# A nanobody against a bacterial cupin domain

The binder, a nanobody of 120 residues, covers a patch of a bacterial cupin domain-containing protein made up of a β-strand, the loop leading into it and the chain's N-terminal segment. All structures and outcomes here are computed, with a prediction rather than an assay deciding each verdict.

Target sequence: MSHGHVSADWYDQDRDEWVLLVEGGARLSLEGEGEIVLGPGDHLLIPAHVRHRVTWTDPARRTIWLAIHFD

Starting binder: QVQLQESGGGLVQPGGSLRLSCAASGLTNSDTIWSWYRQAPGKERELVATTDSRTGKTQYADSVKGRFTISRDNAKNTVSLQMNSLKPEDTAVYYCNLHIPGVVIHEFYWGQGTQVTVSS

Backbone model:
Amino acid sequence: MSHGHVSADWYDQDRDEWVLLVEGGARLSLEGEGEIVLGPGDHLLIPAHVRHRVTWTDPARRTIWLAIHFD
Amino acid sequence: QVQLQESGGGLVQPGGSLRLSCAASGLTNSDTIWSWYRQAPGKERELVATTDSRTGKTQYADSVKGRFTISRDNAKNTVSLQMNSLKPEDTAVYYCNLHIPGVVIHEFYWGQGTQVTVSS
């Protein structure tokens, strides 16, 4: 399941995920760690089973990010 | 590249109906997640409805369930929001959002919004 849209539900997955924000902006909430703001060039490793969701994307421009899932 | 344009907003009496549309230009992808959001003065944008082309899954905010229907037309690259039994609380700017979920590359686009006003 993609993590690219703002979601009301928490996402929990079996694989590690690496995220790089390329353009625009996003805010990501990780359960137990609060909200993380991503701007262009920022990246984050989300370990397997860390619940997370996208809480915001920049309304003024397109947002492009990369998501790579691995074990 | 991809641009979204909402239409169909306006002034309507309580109990009335409106149909919003959002058209995408430059869209070549078939896997899409379309959403409608709304923002009332002084409030943050809230999700109203979403539909995922890959799974067929459709979700609605509790406040609109049973009154609003999201639908999409793949041939025209459009999504619509049929709004029935409108209430003053539905007054807001409505925004279209498109998520293009690639295998690795994900893109998100917003429209500029269309005003819906429900007032007697």

Residues are numbered sequentially along each chain, not by an antibody scheme. At the start, the binder's CDR3 loop pairs with the target strand, its Val104, His106 and Phe108 making backbone hydrogen bonds to the target's Ala67, Trp65 and Thr63. Binder Tyr109 and Trp110 meet the adjoining loop, while binder Tyr37 and His99 meet the N-terminal segment. Every change is made in the binder, on the running best.

## 1. Phe108 to Tyr

The takeaway for Phe108 to Tyr is that predicted binding improves. In CDR3, the phenylalanine lies against the target's Gly4, His5, Thr63 and Trp65. Tyrosine keeps the last two and the backbone bond, but trades Gly4 and His5 for Val54 and Thr57. The binder shifts, and its Tyr37 reaches target His5. The added hydroxyl may favor a ring position nearer the polar threonine. This mutant becomes the running best.

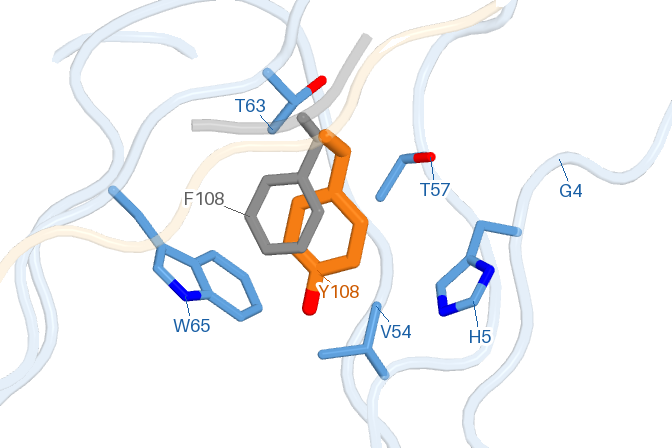
Phe108 to Tyr, with the old side chain gray, the new one orange, and target Gly4, His5, Val54, Thr57, Thr63 and Trp65 blue. Each close-up shows one of several predicted models, with close polar atoms joined by dashes; the description keeps to bonds found in a majority of the models.

## 2. Thr58 to Glu and Tyr108 to Leu

In the mutant with Thr58 to Glu and Tyr108 to Leu, the modelled interaction is greatly strengthened. Binder position 58, in CDR2, has no steady contact in either form. Leu108 gives up target Val54 and packing against Thr63, recovers Gly4, and keeps Thr57, Trp65 and the backbone bond. Binder His99 gains contacts with target His3 and Trp65 and a hydrogen bond to the Gly4 backbone, although binder Lys57 loses a salt bridge to target Asp9. The smaller leucine may let His99 settle in, but this pair alone cannot assign credit. Both changes are carried forward.

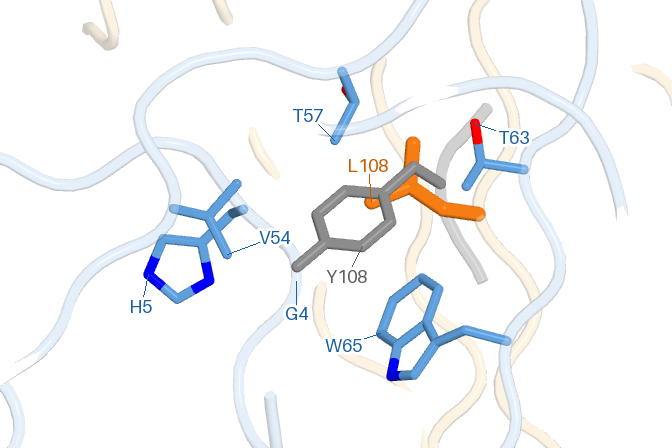
Tyr108 to Leu among target Gly4, His5, Val54, Thr57, Thr63 and Trp65.

## 3. Asp31 to Asn and Pro101 to Arg

The binder bearing Asp31 to Asn and Pro101 to Arg is predicted to engage the target more tightly than the running best does. Position 31, in CDR1, makes no lasting contact before or after. In CDR3, Arg101 grazes target Ser2 and His3, where proline had no steady partner. Binder Ile33, Thr50 and His99 gain contacts with target His3, His5 and Ser2 respectively, while binder Trp110 loses its hydrogen bond to target Thr57. A closer fit around the N-terminal segment may explain the gain, whichever change causes it. Both are kept.

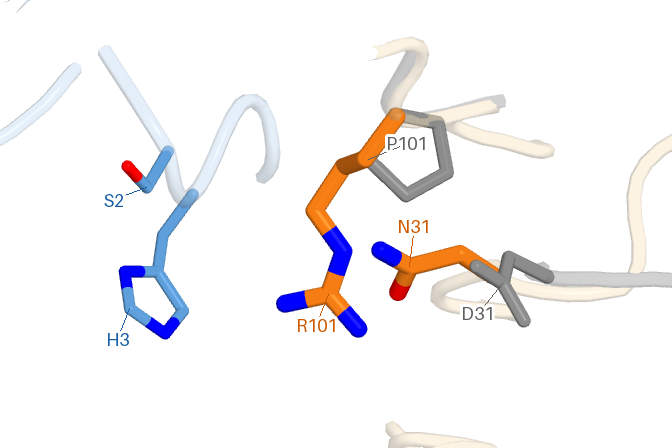
Pro101 to Arg and Asp31 to Asn, with target Ser2 and His3.

## 4. Arg101 to Phe and Tyr109 to Val

The computed outcome of Arg101 to Phe with Tyr109 to Val is a less stable complex. Phe101 rests on target Ser2, which binder His99 no longer touches. Val109 still meets target Arg62, and binder Glu107 gains a salt bridge to that arginine. Valine probably covers it less well than a broad ring does, though either change could be responsible. Neither is kept.

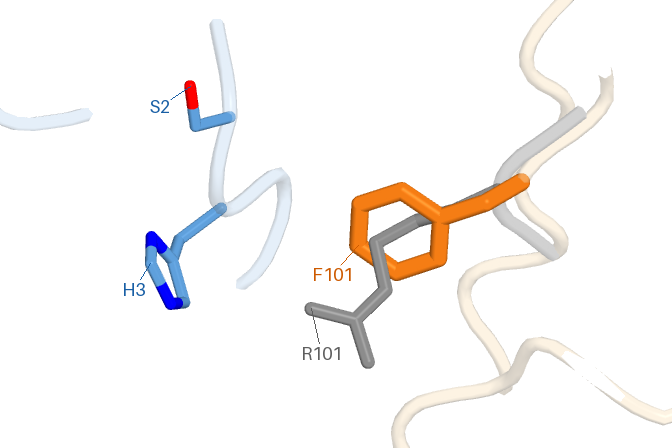
Arg101 to Phe beside target Ser2 and His3.

## 5. Tyr109 to Ser

Judged against the running best, the Tyr109 to Ser mutant's predicted hold is far looser. The tyrosine lies against target Arg62, and with serine the binder can no longer be placed reliably. An aromatic ring offers arginine a flat, electron-rich face, and serine is presumably too small to replace it. Tyr109 stays.

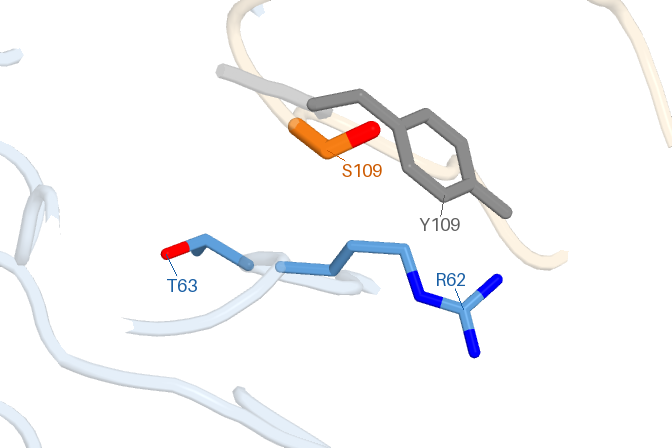
Tyr109 to Ser beside target Arg62 and Thr63.

## 6. Leu108 to Tyr

For Leu108 to Tyr, the takeaway is that predicted binding deteriorates sharply. Tyrosine keeps target Thr57, Trp65 and the backbone bond, but leaves Gly4 and leans on Thr63. The binder shifts, and its Ile33 and Thr50 lose their grip on target His3 and His5. Gains elsewhere, including the restored salt bridge from binder Lys57 to target Asp9, do not compensate. This isolated reversal suggests that leucine drives the gain in mutant 2, and Leu108 is retained.

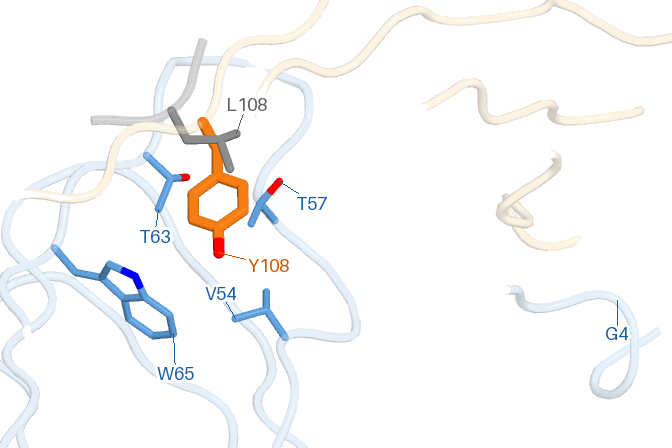
Leu108 to Tyr among target Gly4, Val54, Thr57, Thr63 and Trp65.

## 7. Ser35 to Asn and Tyr109 to Asp

With Ser35 to Asn and Tyr109 to Asp, the modelled interaction is greatly weakened. Ser35, in CDR1, lightly brushes target His5, and Tyr109 covers target Arg62. The mutant has no dependable placement, so its contacts cannot be read. Aspartate might be expected to pair with arginine, but opposite charge is evidently not enough alongside Asn35. Both changes are dropped.

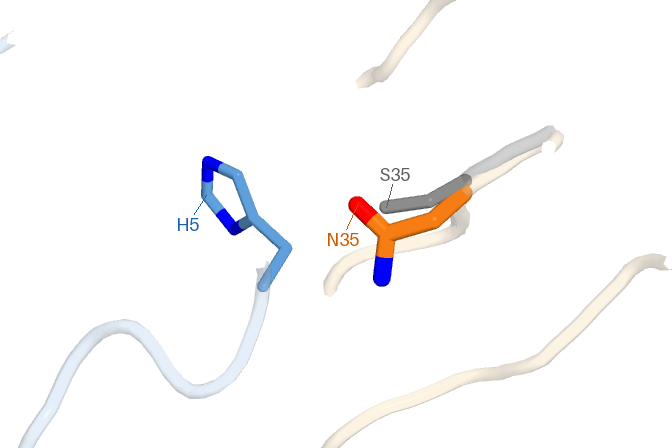
Ser35 to Asn near target His5, with the mutant laid onto the earlier design's pose.

## 8. Gln59 to Met

The binder bearing Gln59 to Met is expected to engage the target about as tightly as the running best does. This CDR2 glutamine hydrogen-bonds to target Asp9, whereas methionine simply rests against it. The hydrogen bond thus appears dispensable when a side chain of similar length takes its place. The running best keeps Gln59.

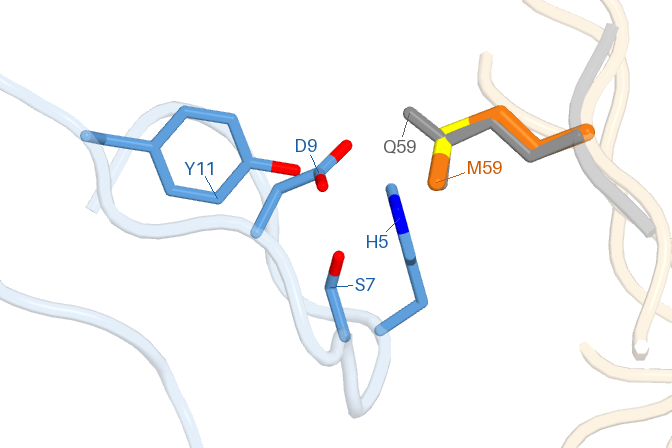
Gln59 to Met with target His5, Ser7, Asp9 and Tyr11.

## 9. His106 to Leu

Changing His106 to Leu strongly destabilizes the predicted complex. The histidine sits midway along the paired CDR3 strand, bonding to the backbone of target Trp65 and lying against that residue. Leucine could in principle make the same backbone bond, yet no trustworthy arrangement emerges. The flat shape or polarity of the imidazole may therefore matter. His106 stays.

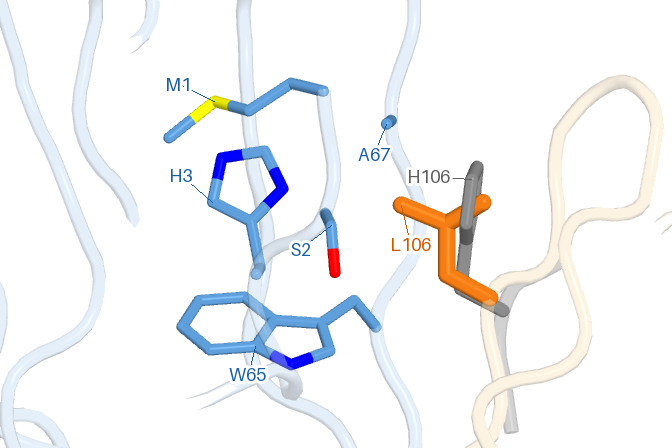
His106 to Leu with target Met1, Ser2, His3, Trp65 and Ala67.

## 10. Glu107 to Ser and Leu108 to Met

Against the running best, the mutant with Glu107 to Ser and Leu108 to Met has a far looser computed hold. Glu107 skims target Thr63 and Ile64, while serine finds no steady partner. Met108 loses all of leucine's contacts, including the backbone bond, and meets target Ile36 as the binder moves. The strand pairing seems disrupted, though neither change can be blamed alone. Neither is carried forward.

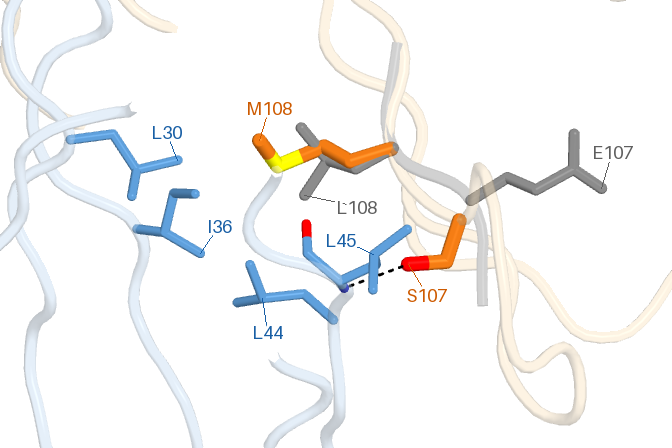
Leu108 to Met and Glu107 to Ser, with the old binder laid onto the new pose near target Leu30, Ile36, Leu44 and Leu45.

## 11. His106 to Tyr and Leu108 to Ser

The takeaway for His106 to Tyr with Leu108 to Ser is a steep fall in predicted binding. Tyr106 keeps target Trp65 and adds His3 and Ala67. Ser108 retains only the backbone bond, losing the packing against target Gly4, Thr57 and Trp65. Binder His99 also moves from target Ser2 and His3 toward His5. Serine plausibly leaves a gap, although the tyrosine may carry its own cost. The running best stands.

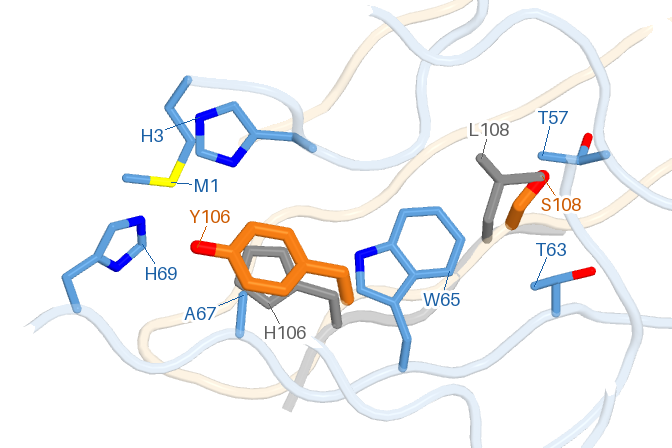
His106 to Tyr and Leu108 to Ser with target His3, Thr57, Thr63, Trp65 and Ala67.

## 12. His106 to Phe and Leu108 to Phe

In the mutant with His106 to Phe and Leu108 to Phe, the computed interaction is much weakened. Both backbone bonds survive and Phe106 adds target Ala67, but Phe108 loses target Gly4 and Trp65. The binder shifts, parting its Ile33 from target His3 and its Thr50 from target His5. The resemblance to mutant 6 suggests that a ring at 108 again fits poorly, though its effect is not isolated. Both changes are discarded.

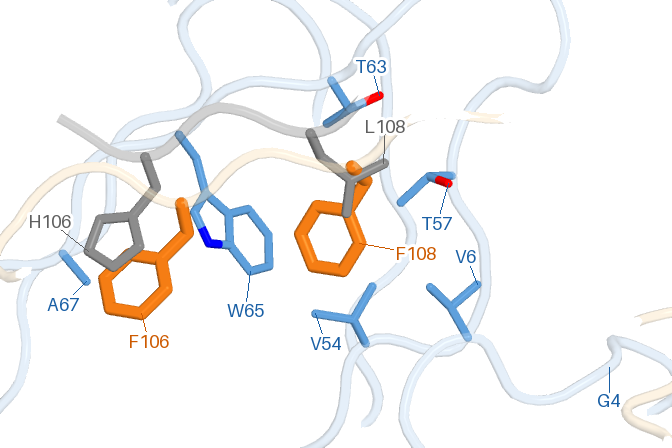
Leu108 to Phe and His106 to Phe with target Gly4, Thr57, Thr63, Trp65 and Ala67.

## 13. Leu108 to Ile and Tyr109 to Gln

The binder bearing Leu108 to Ile and Tyr109 to Gln is predicted to engage the target less tightly than the running best does. Isoleucine keeps target Gly4, Trp65 and the backbone bond but loses Thr57. Gln109 still lies against target Arg62, which gains a salt bridge from binder Glu107. Binder Thr50 and His99 lose target His5 and Ser2 respectively. Altered branching at 108 or the missing ring at 109 could account for the decline. Neither change is kept.

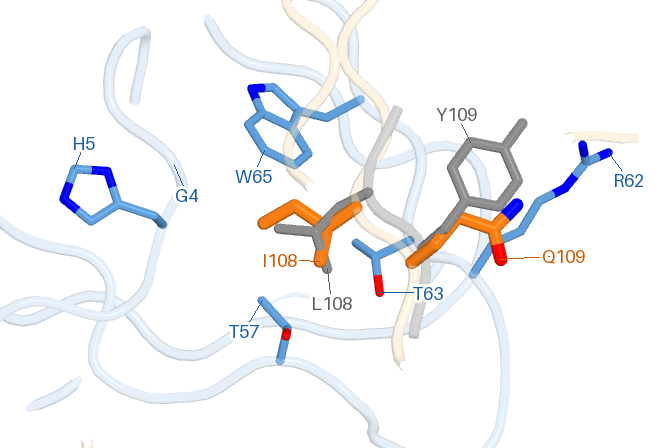
Leu108 to Ile and Tyr109 to Gln with target Gly4, His5, Thr57, Arg62, Thr63 and Trp65.

## 14. Arg101 to Gln

Changing Arg101 to Gln leaves the modelled stability of the complex about the same. Arginine's glancing contact with target Ser2 and His3 gives way to a hydrogen bond to the Ser2 backbone, while binder His99 loses touch with Ser2. These effects may cancel, and a positive charge seems unnecessary here. Arg101 remains.

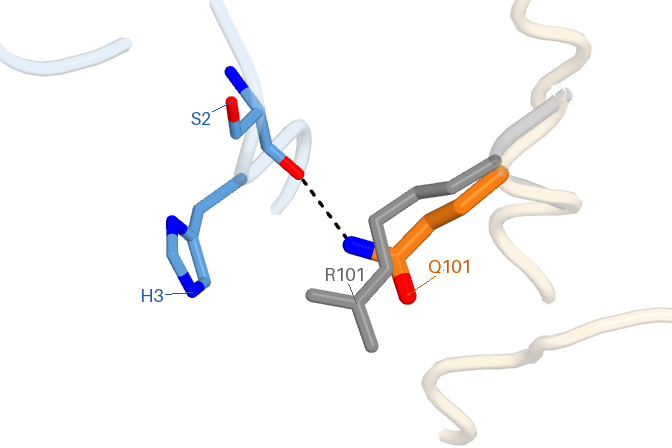
Arg101 to Gln beside target Ser2 and His3.

## 15. Ser35 to Leu and Glu107 to Asp

Judged against the running best, the mutant with Ser35 to Leu and Glu107 to Asp has a much looser predicted hold. The original residues make only marginal contacts, Ser35 with target His5 and Glu107 with target Thr63 and Ile64. The mutant cannot be positioned with confidence, and those contacts do not explain so large a loss. Both changes are dropped.

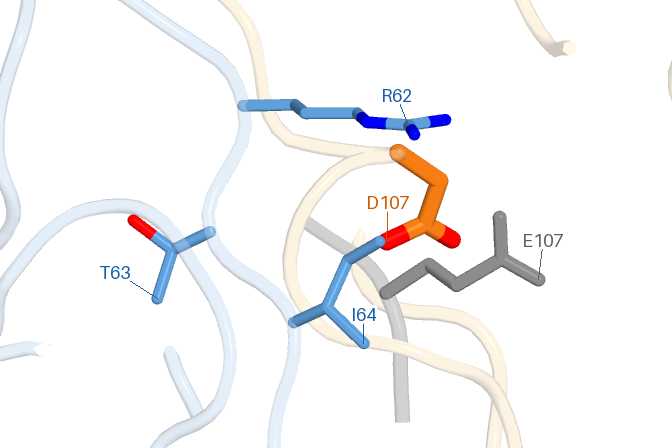
Glu107 to Asp near target Arg62, Thr63 and Ile64, with the mutant laid onto the earlier design's pose.

## 16. Val103 to Leu and Glu107 to Arg

For Val103 to Leu with Glu107 to Arg, predicted binding deteriorates severely. In CDR3, Val103 only just reaches target Ala67, and Glu107 skims target Thr63 and Ile64. No convincing bound arrangement is found for the mutant. Arg107 might be repelled by the nearby target Arg62, but the larger residue at 103 could also contribute. Neither change is adopted.

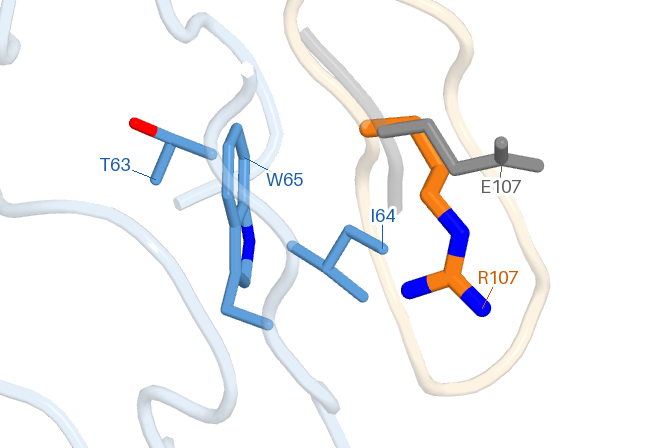
Glu107 to Arg near target Thr63, Ile64 and Trp65, with the mutant laid onto the earlier design's pose.

## What the target asks of a binder

The best design overall is mutant 3, predicted to bind far better than the start. It carries Asp31 to Asn, Thr58 to Glu, Pro101 to Arg and Phe108 to Leu.

Final binder: QVQLQESGGGLVQPGGSLRLSCAASGLTNSNTIWSWYRQAPGKERELVATTDSRTGKEQYADSVKGRFTISRDNAKNTVSLQMNSLKPEDTAVYYCNLHIRGVVIHELYWGQGTQVTVSS

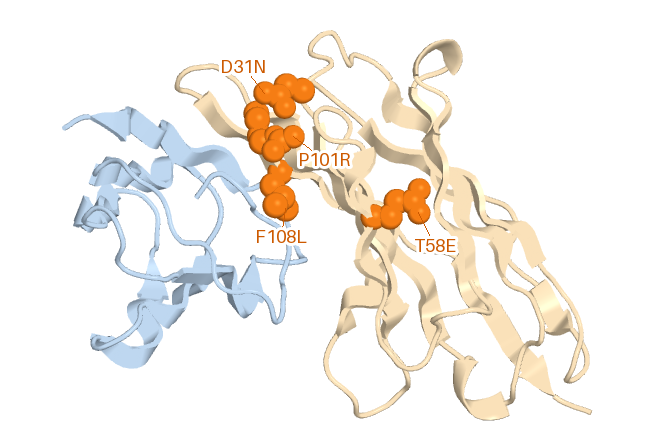
The whole final complex, with the target pale blue, the binder pale orange and the side chains that differ from the start as orange spheres.

The predictions favor a CDR3 that pairs its backbone with the target strand from Thr63 to Ala67, with the binder's hydrophobic Val104 and Ile105 against target Leu66 and its Trp110 against target Pro59. Binder Ile33, Tyr37, Thr50 and His99 hold the N-terminal segment, though none of these supporting residues is varied.

Single changes show the clearest preferences. Position 108 favors leucine, a medium-sized aliphatic side chain that fits among target Gly4, Thr57 and Trp65. Position 106 favors histidine's ring against target Trp65, and position 109 favors tyrosine's broad face against target Arg62. Binder positions 59 and 101 are more forgiving, accepting methionine and glutamine respectively.

The predictions argue against tyrosine in place of leucine at 108, leucine at 106 and serine at 109. Other replacements for Leu108, His106 or Tyr109 also fare poorly, as do larger residues at 35 and substitutes for Glu107, although that evidence comes only from paired changes.